Designing a minibinder for the pyrimidine 5'-nucleotidase YjjG

How does a small protein hold on to a surface where oily and charged groups lie side by side? That is the problem posed by our site on YjjG, a pyrimidine 5'-nucleotidase from Actinomycetes. Its helices and loops mix proline, alanine and leucine with aspartate and arginine, and any polar group that a binder covers must give up some of its water.

Here is the target: MTREMTTAPSAAPAILIDIGGVLVPDHLTAAATEWSNRLGTSQHAFTSALFGGNDEQVLIGRISEAAWWNIVRDRLGISQDLIAEIRCDLASKETWDDALVTCLRRLRGSVKTAIVSNAWPQMRTRMANAGLLDIVDAIVLSCEVGCAKPDPRIYTAALHRIDADPADALFIDDTPGHVATARSLGMTGHVHTSTQHTLARIKDFLRPPD

And here is our starting binder, 71 residues long: MYKKTVLILKNGKFYKRSYIISEEEYKELVEVFNKLAKEYPDNAVIIDENGDIYFITRVDDFLIVTKLAKL

Structures and outcomes alike come from computational prediction, and none is measured. Each trial alters the best design so far, the running best, and is compared with it.

We begin with E25D and V32E, both in the binder's first helix. Swapping them in is predicted to leave a far weaker binder. Beforehand, V32 rests on target A180 and E25 grazes target R183; afterwards, the binder cannot be placed with confidence. A carboxylate may be a poor neighbour for alanine's methyl group, but this trial cannot separate the replacements.

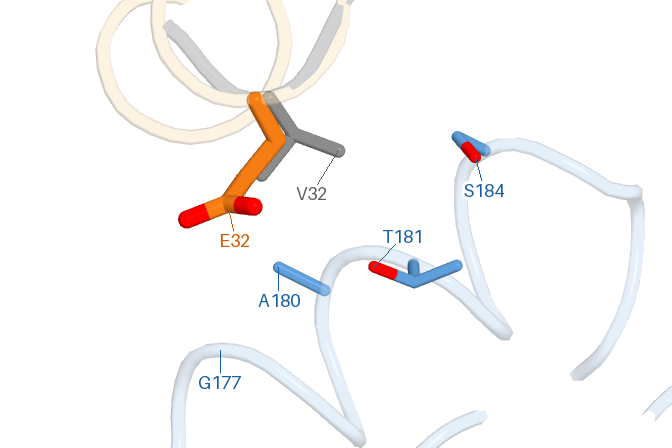
V32E, laid onto the earlier pose near target A180 and T181, with the old side chain in gray, the new in orange and the target's residues in blue. Throughout, dashed lines are the polar contacts of just the one model drawn; only those that persist from model to model count as bonds in the text.

Next come E28W in that helix and T57V in the fourth strand. The modelled association is strongly disfavored relative to the running best. Binder E28 had lain against target A180 and formed a salt bridge with R183, while binder T57 touched target L185. Tryptophan cannot keep that charge pair, which may contribute, though we have no reliable new pose to inspect.

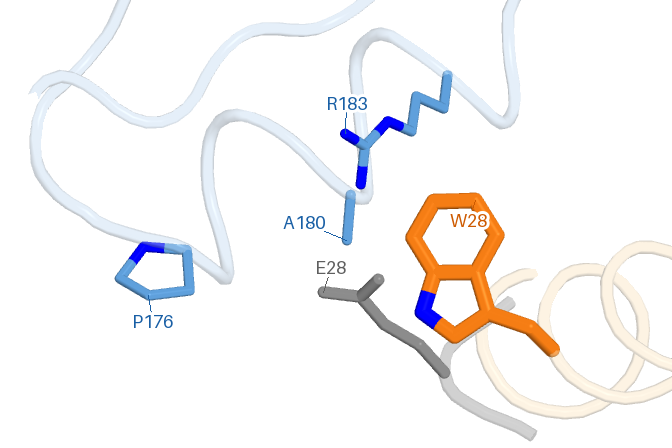
E28W beside target P176, A180 and R183.

Now take I64T, in the fifth strand. The predicted effect is much weaker binding. Isoleucine sits against target L185, hydrocarbon on hydrocarbon, and with threonine no convincing complex emerges. Presumably the shorter, more polar side chain covers that leucine poorly.

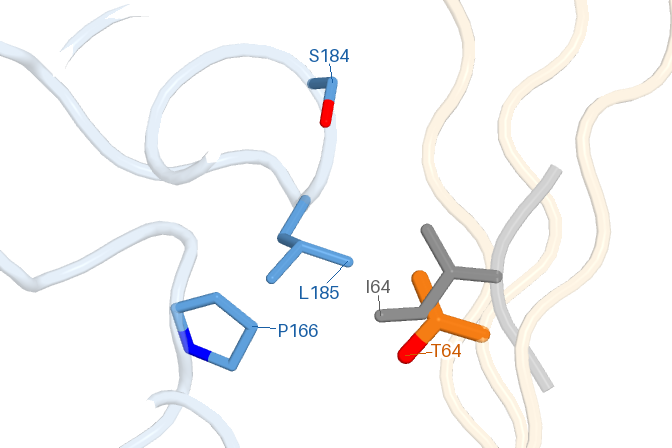
I64T with target P166, S184 and L185.

Putting Y15R into the second strand is predicted to make a far stronger binder. Tyrosine touched target D165 and hydrogen-bonded to it. Arginine still lies against that residue, and now forms salt bridges with target D165 and D168. Its broad, positive tip seems well suited to these neighbouring acids. We carry Y15R forward.

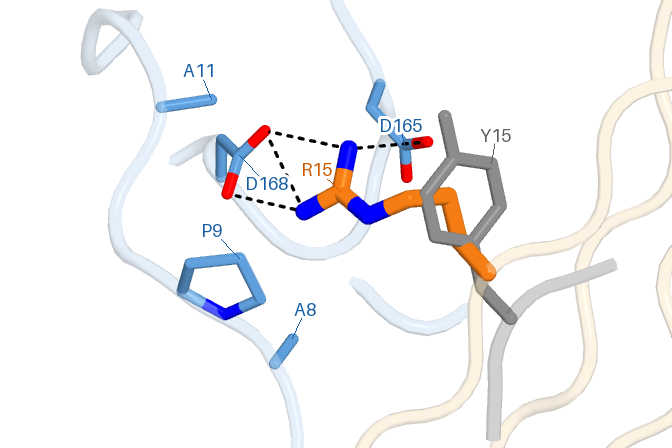
Y15R near target D165 and D168.

With I8V in the first strand and E25D in the helix, the computed association is about on par with the running best, so we keep neither. Isoleucine spanned target D165, P166 and A167, whereas valine reaches only P166. Binder E25, paired in this model with target R3, becomes an aspartate with no steady partner. These contacts appear dispensable here, which casts suspicion on V32E in our first trial.

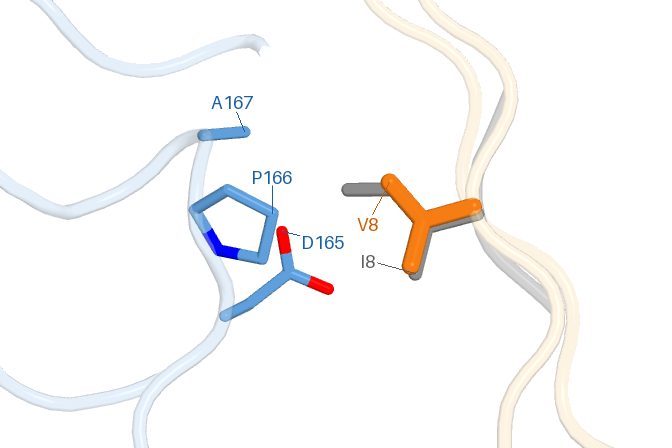
I8V alongside target D165, P166 and A167.

What about L29E, in the helix? Binding is expected to weaken. Leucine leans on target R183 and S184, but glutamate only brushes them, and binder E28 loses its contact with target A180. The leucine probably supplies a close, nonpolar fit that a charged group cannot reproduce.

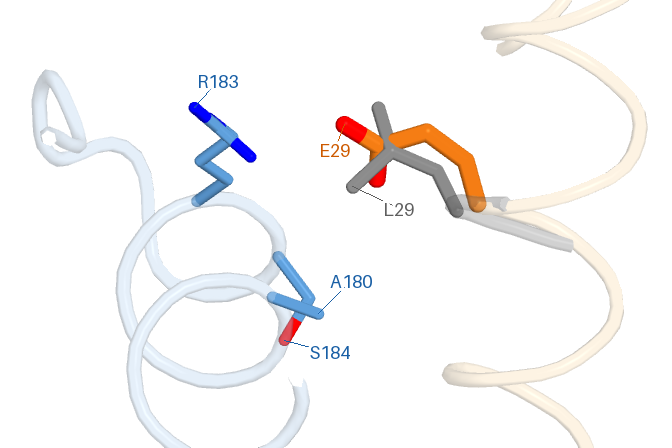
L29E facing target A180, R183 and S184.

Swapping in Y40R, in a binder loop, leaves a much weaker binder in the prediction. The tyrosine lies along target P150, D151 and P152, while arginine finds no lasting contact. Binder E28, L29 and L36 also lose some packing, although V59 gains contact with target P152. Aromatic rings stack well on prolines, and that is plausibly what we have given up.

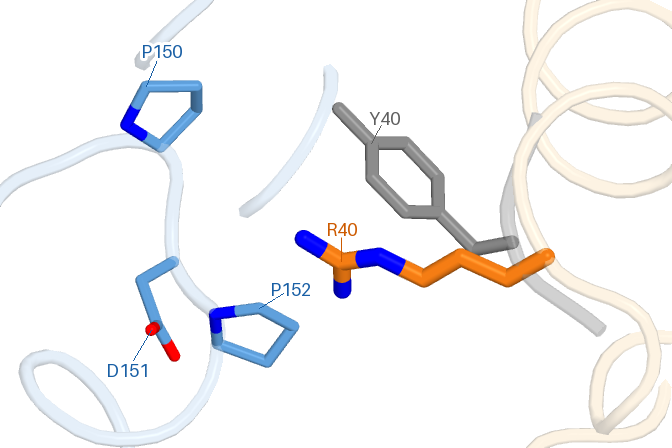
Y40R by target P150, D151 and P152, with the old binder laid onto the new pose.

For the binder carrying V6S in the first strand and R17K in the second, the predicted association is favored over the running best. Serine only skims target G186, where valine had packed. Lysine, like arginine, touches target A167 and hydrogen-bonds to its backbone. Neither explains the gain locally, but elsewhere binder K4 now hydrogen-bonds to the backbone of target M187, binder Y19 does so to target T188, and binder E25 settles against target R183. A small readjustment may be responsible. We keep both replacements.

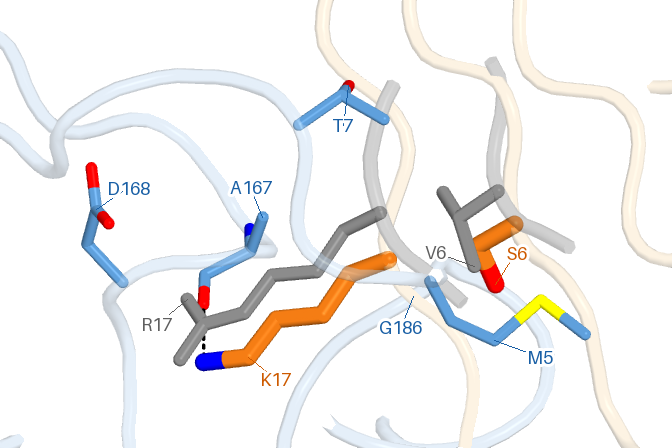
R17K and V6S with target A167, D168 and G186.

We turn to S18V in the second strand, together with E25Y in the helix. The expected effect is a large loss of binding, and the pose becomes uncertain. Binder S18 had no regular target partner, but E25 was by now salt-bridged to target R183. Lost charge, added bulk or a change within the strand could each be at work.

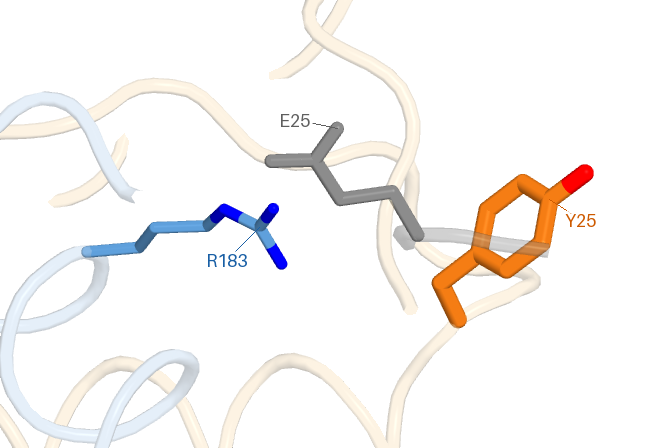
E25Y near target R183, with the variant laid onto the earlier pose.

Introducing K16G in the second strand and I64R in the fifth is predicted to weaken the binder greatly, leaving no trustworthy pose. Binder K16 had no steady target contact, though glycine can destabilize a strand. Arginine brings a charge to where I64 met target L185. That fits the lesson of I64T, without proving which replacement is responsible here.

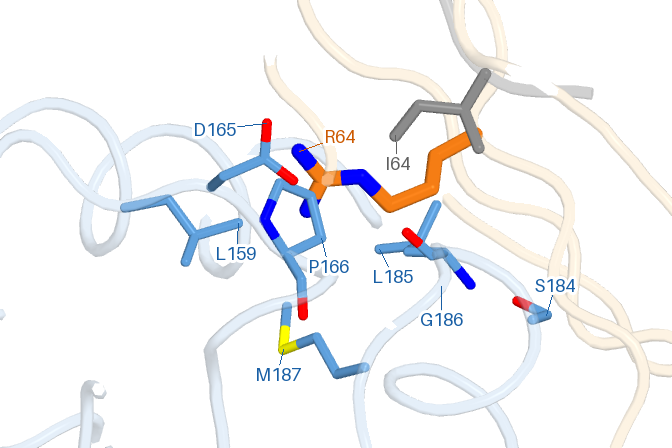
I64R, laid onto the earlier pose among target L159, P166 and L185.

With V32T in the helix and F62Y in the fifth strand, the modelled association is favored over the running best. Threonine, similar to valine in shape, stays on target A180 but gives up T181. Tyrosine preserves the ring's packing on target T156 and P166 and adds a hydrogen bond to the backbone of target A164. That bond is an attractive explanation, but the credit belongs to the pair, and both go forward.

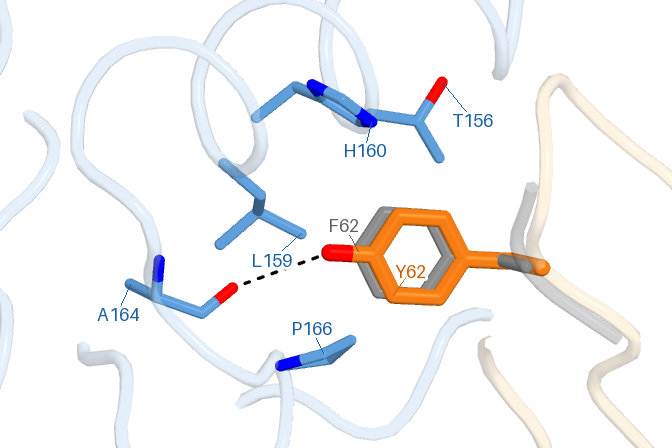
F62Y amid target T156, A164 and P166.

Next is T66N, in the fifth strand. Binding is expected to become much weaker. Both side chains hydrogen-bond to the backbone of target S184, so that contact does not explain it. Elsewhere, binder Y19, E28 and Y40 lose their respective contacts with target T188, A180 and P150. Perhaps the longer asparagine keeps its bond only by shifting the binder.

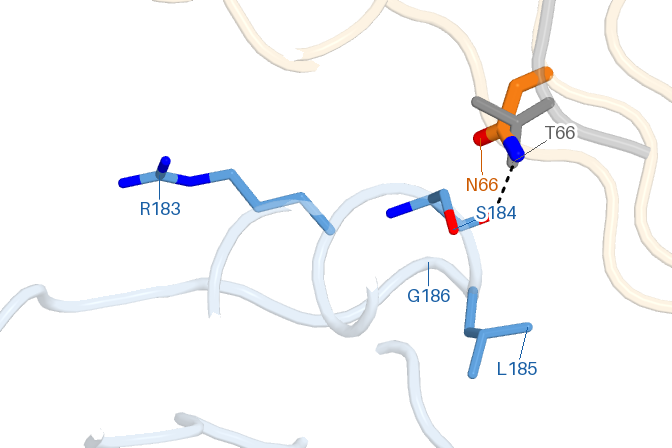
T66N next to target S184, L185 and G186.

Swapping in K10R in the first strand and N11K in the adjoining loop gives a far weaker predicted binder, with no dependable placement. Binder K10 had only grazed target H160, and N11 had no steady partner on the target. The contacts leave this result unexplained.

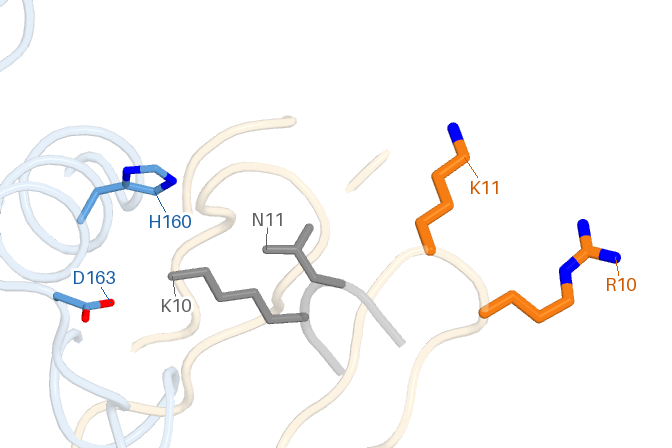
K10R and N11K, laid onto the earlier pose near target H160 and D163.

For the binder carrying L29Y in the helix, the computed association is strongly disfavored. Tyrosine rests on target R183, as leucine did. However, binder E25 loses its salt bridge to that arginine and binder E28 comes off target A180, even as binder T57 picks up target L185. The larger ring may be crowding its neighbours.

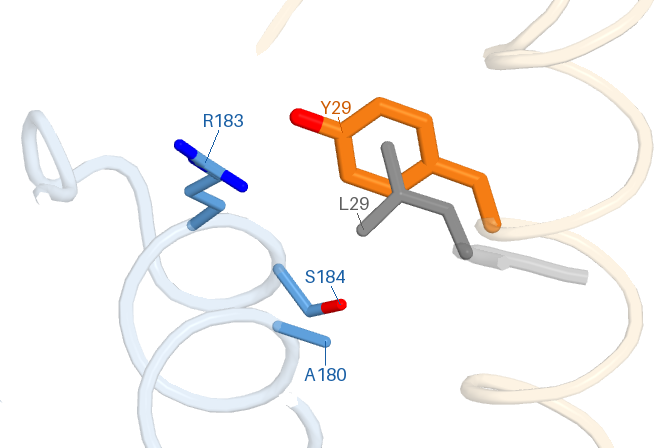
L29Y beside target A180, R183 and S184.

Farther along the helix we try L36N, and the predicted effect is much weaker binding. Leucine covered target P152 and T181; asparagine instead hydrogen-bonds to T181. Binder Y40 and T57 gain contacts, while E28 again leaves target A180. The new interactions apparently cannot repay the loss of leucine's nonpolar packing.

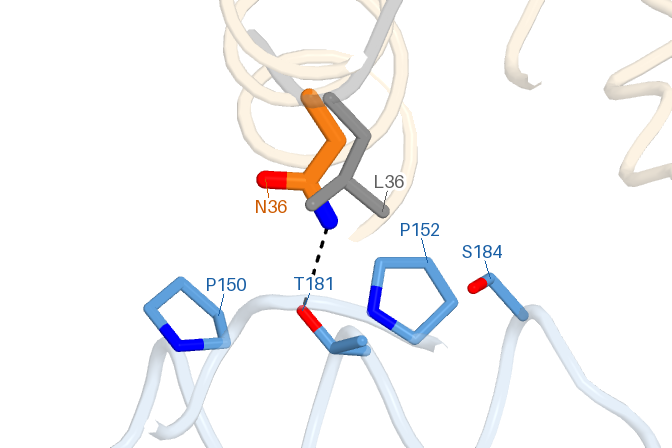
L36N with target P152 and T181.

Combining I8V in the first strand with L29Y in the helix is predicted to leave a weaker binder. Valine keeps target P166 but loses A167, and tyrosine stays on target R183. Binder E25 and E28 suffer the same losses as with L29Y alone, and Y19 loses its bond to target T188. The setback is smaller than with L29Y alone, possibly because binder K10 now pairs with target D163 and binder Y62 reaches target L159.

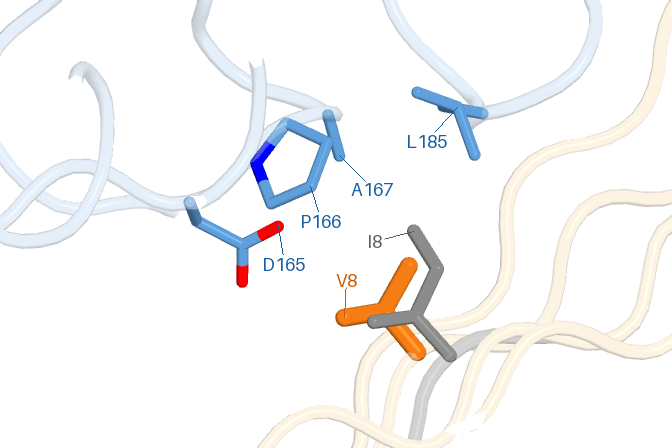
I8V near target P166, A167 and L185.

The best design overall therefore carries V6S, Y15R, R17K, V32T and F62Y, and is predicted to bind far better than our starting point, with a confidently modelled interface.

Its sequence is: MYKKTSLILKNGKFRKKSYIISEEEYKELVETFNKLAKEYPDNAVIIDENGDIYFITRVDDYLIVTKLAKL

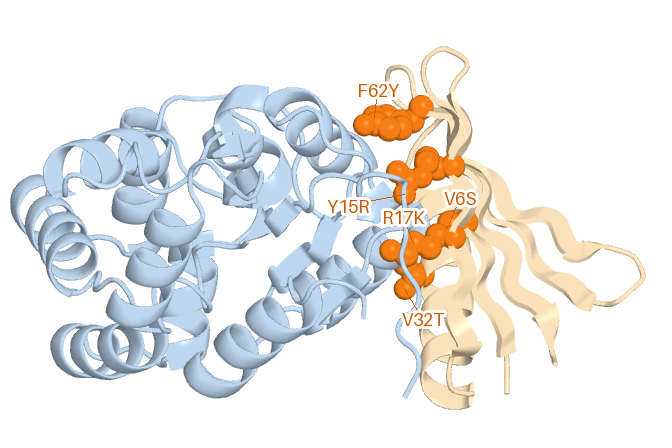
The whole final complex, with the target in pale blue, the binder in pale orange and the side chains that differ from the start as orange spheres.

So what does this target want? The predictions favor a positive charge facing target D165 and D168, and arginine at binder position 15 is the only gain we can assign to a single replacement. They also favor well-fitted packing: binder I64 on target L185, binder L36 on target P152 and T181, binder L29 on target R183, and the aromatic ring of binder Y40 along target P150 to P152.

Around that packing, the favored design keeps binder E25 and E28 paired with target R183, and reaches the target's backbone through a compact threonine at binder position 66 and a tyrosine at 62. That tyrosine is supported only together with binder T32, just as S6 is only with K17.

The predictions argue against putting charged or small polar side chains at positions 29, 36, 40 and 64 of the binder, against a bulky ring at 29, and against trading threonine for asparagine at 66. They favor an added hydrogen bond where the packing around it survives.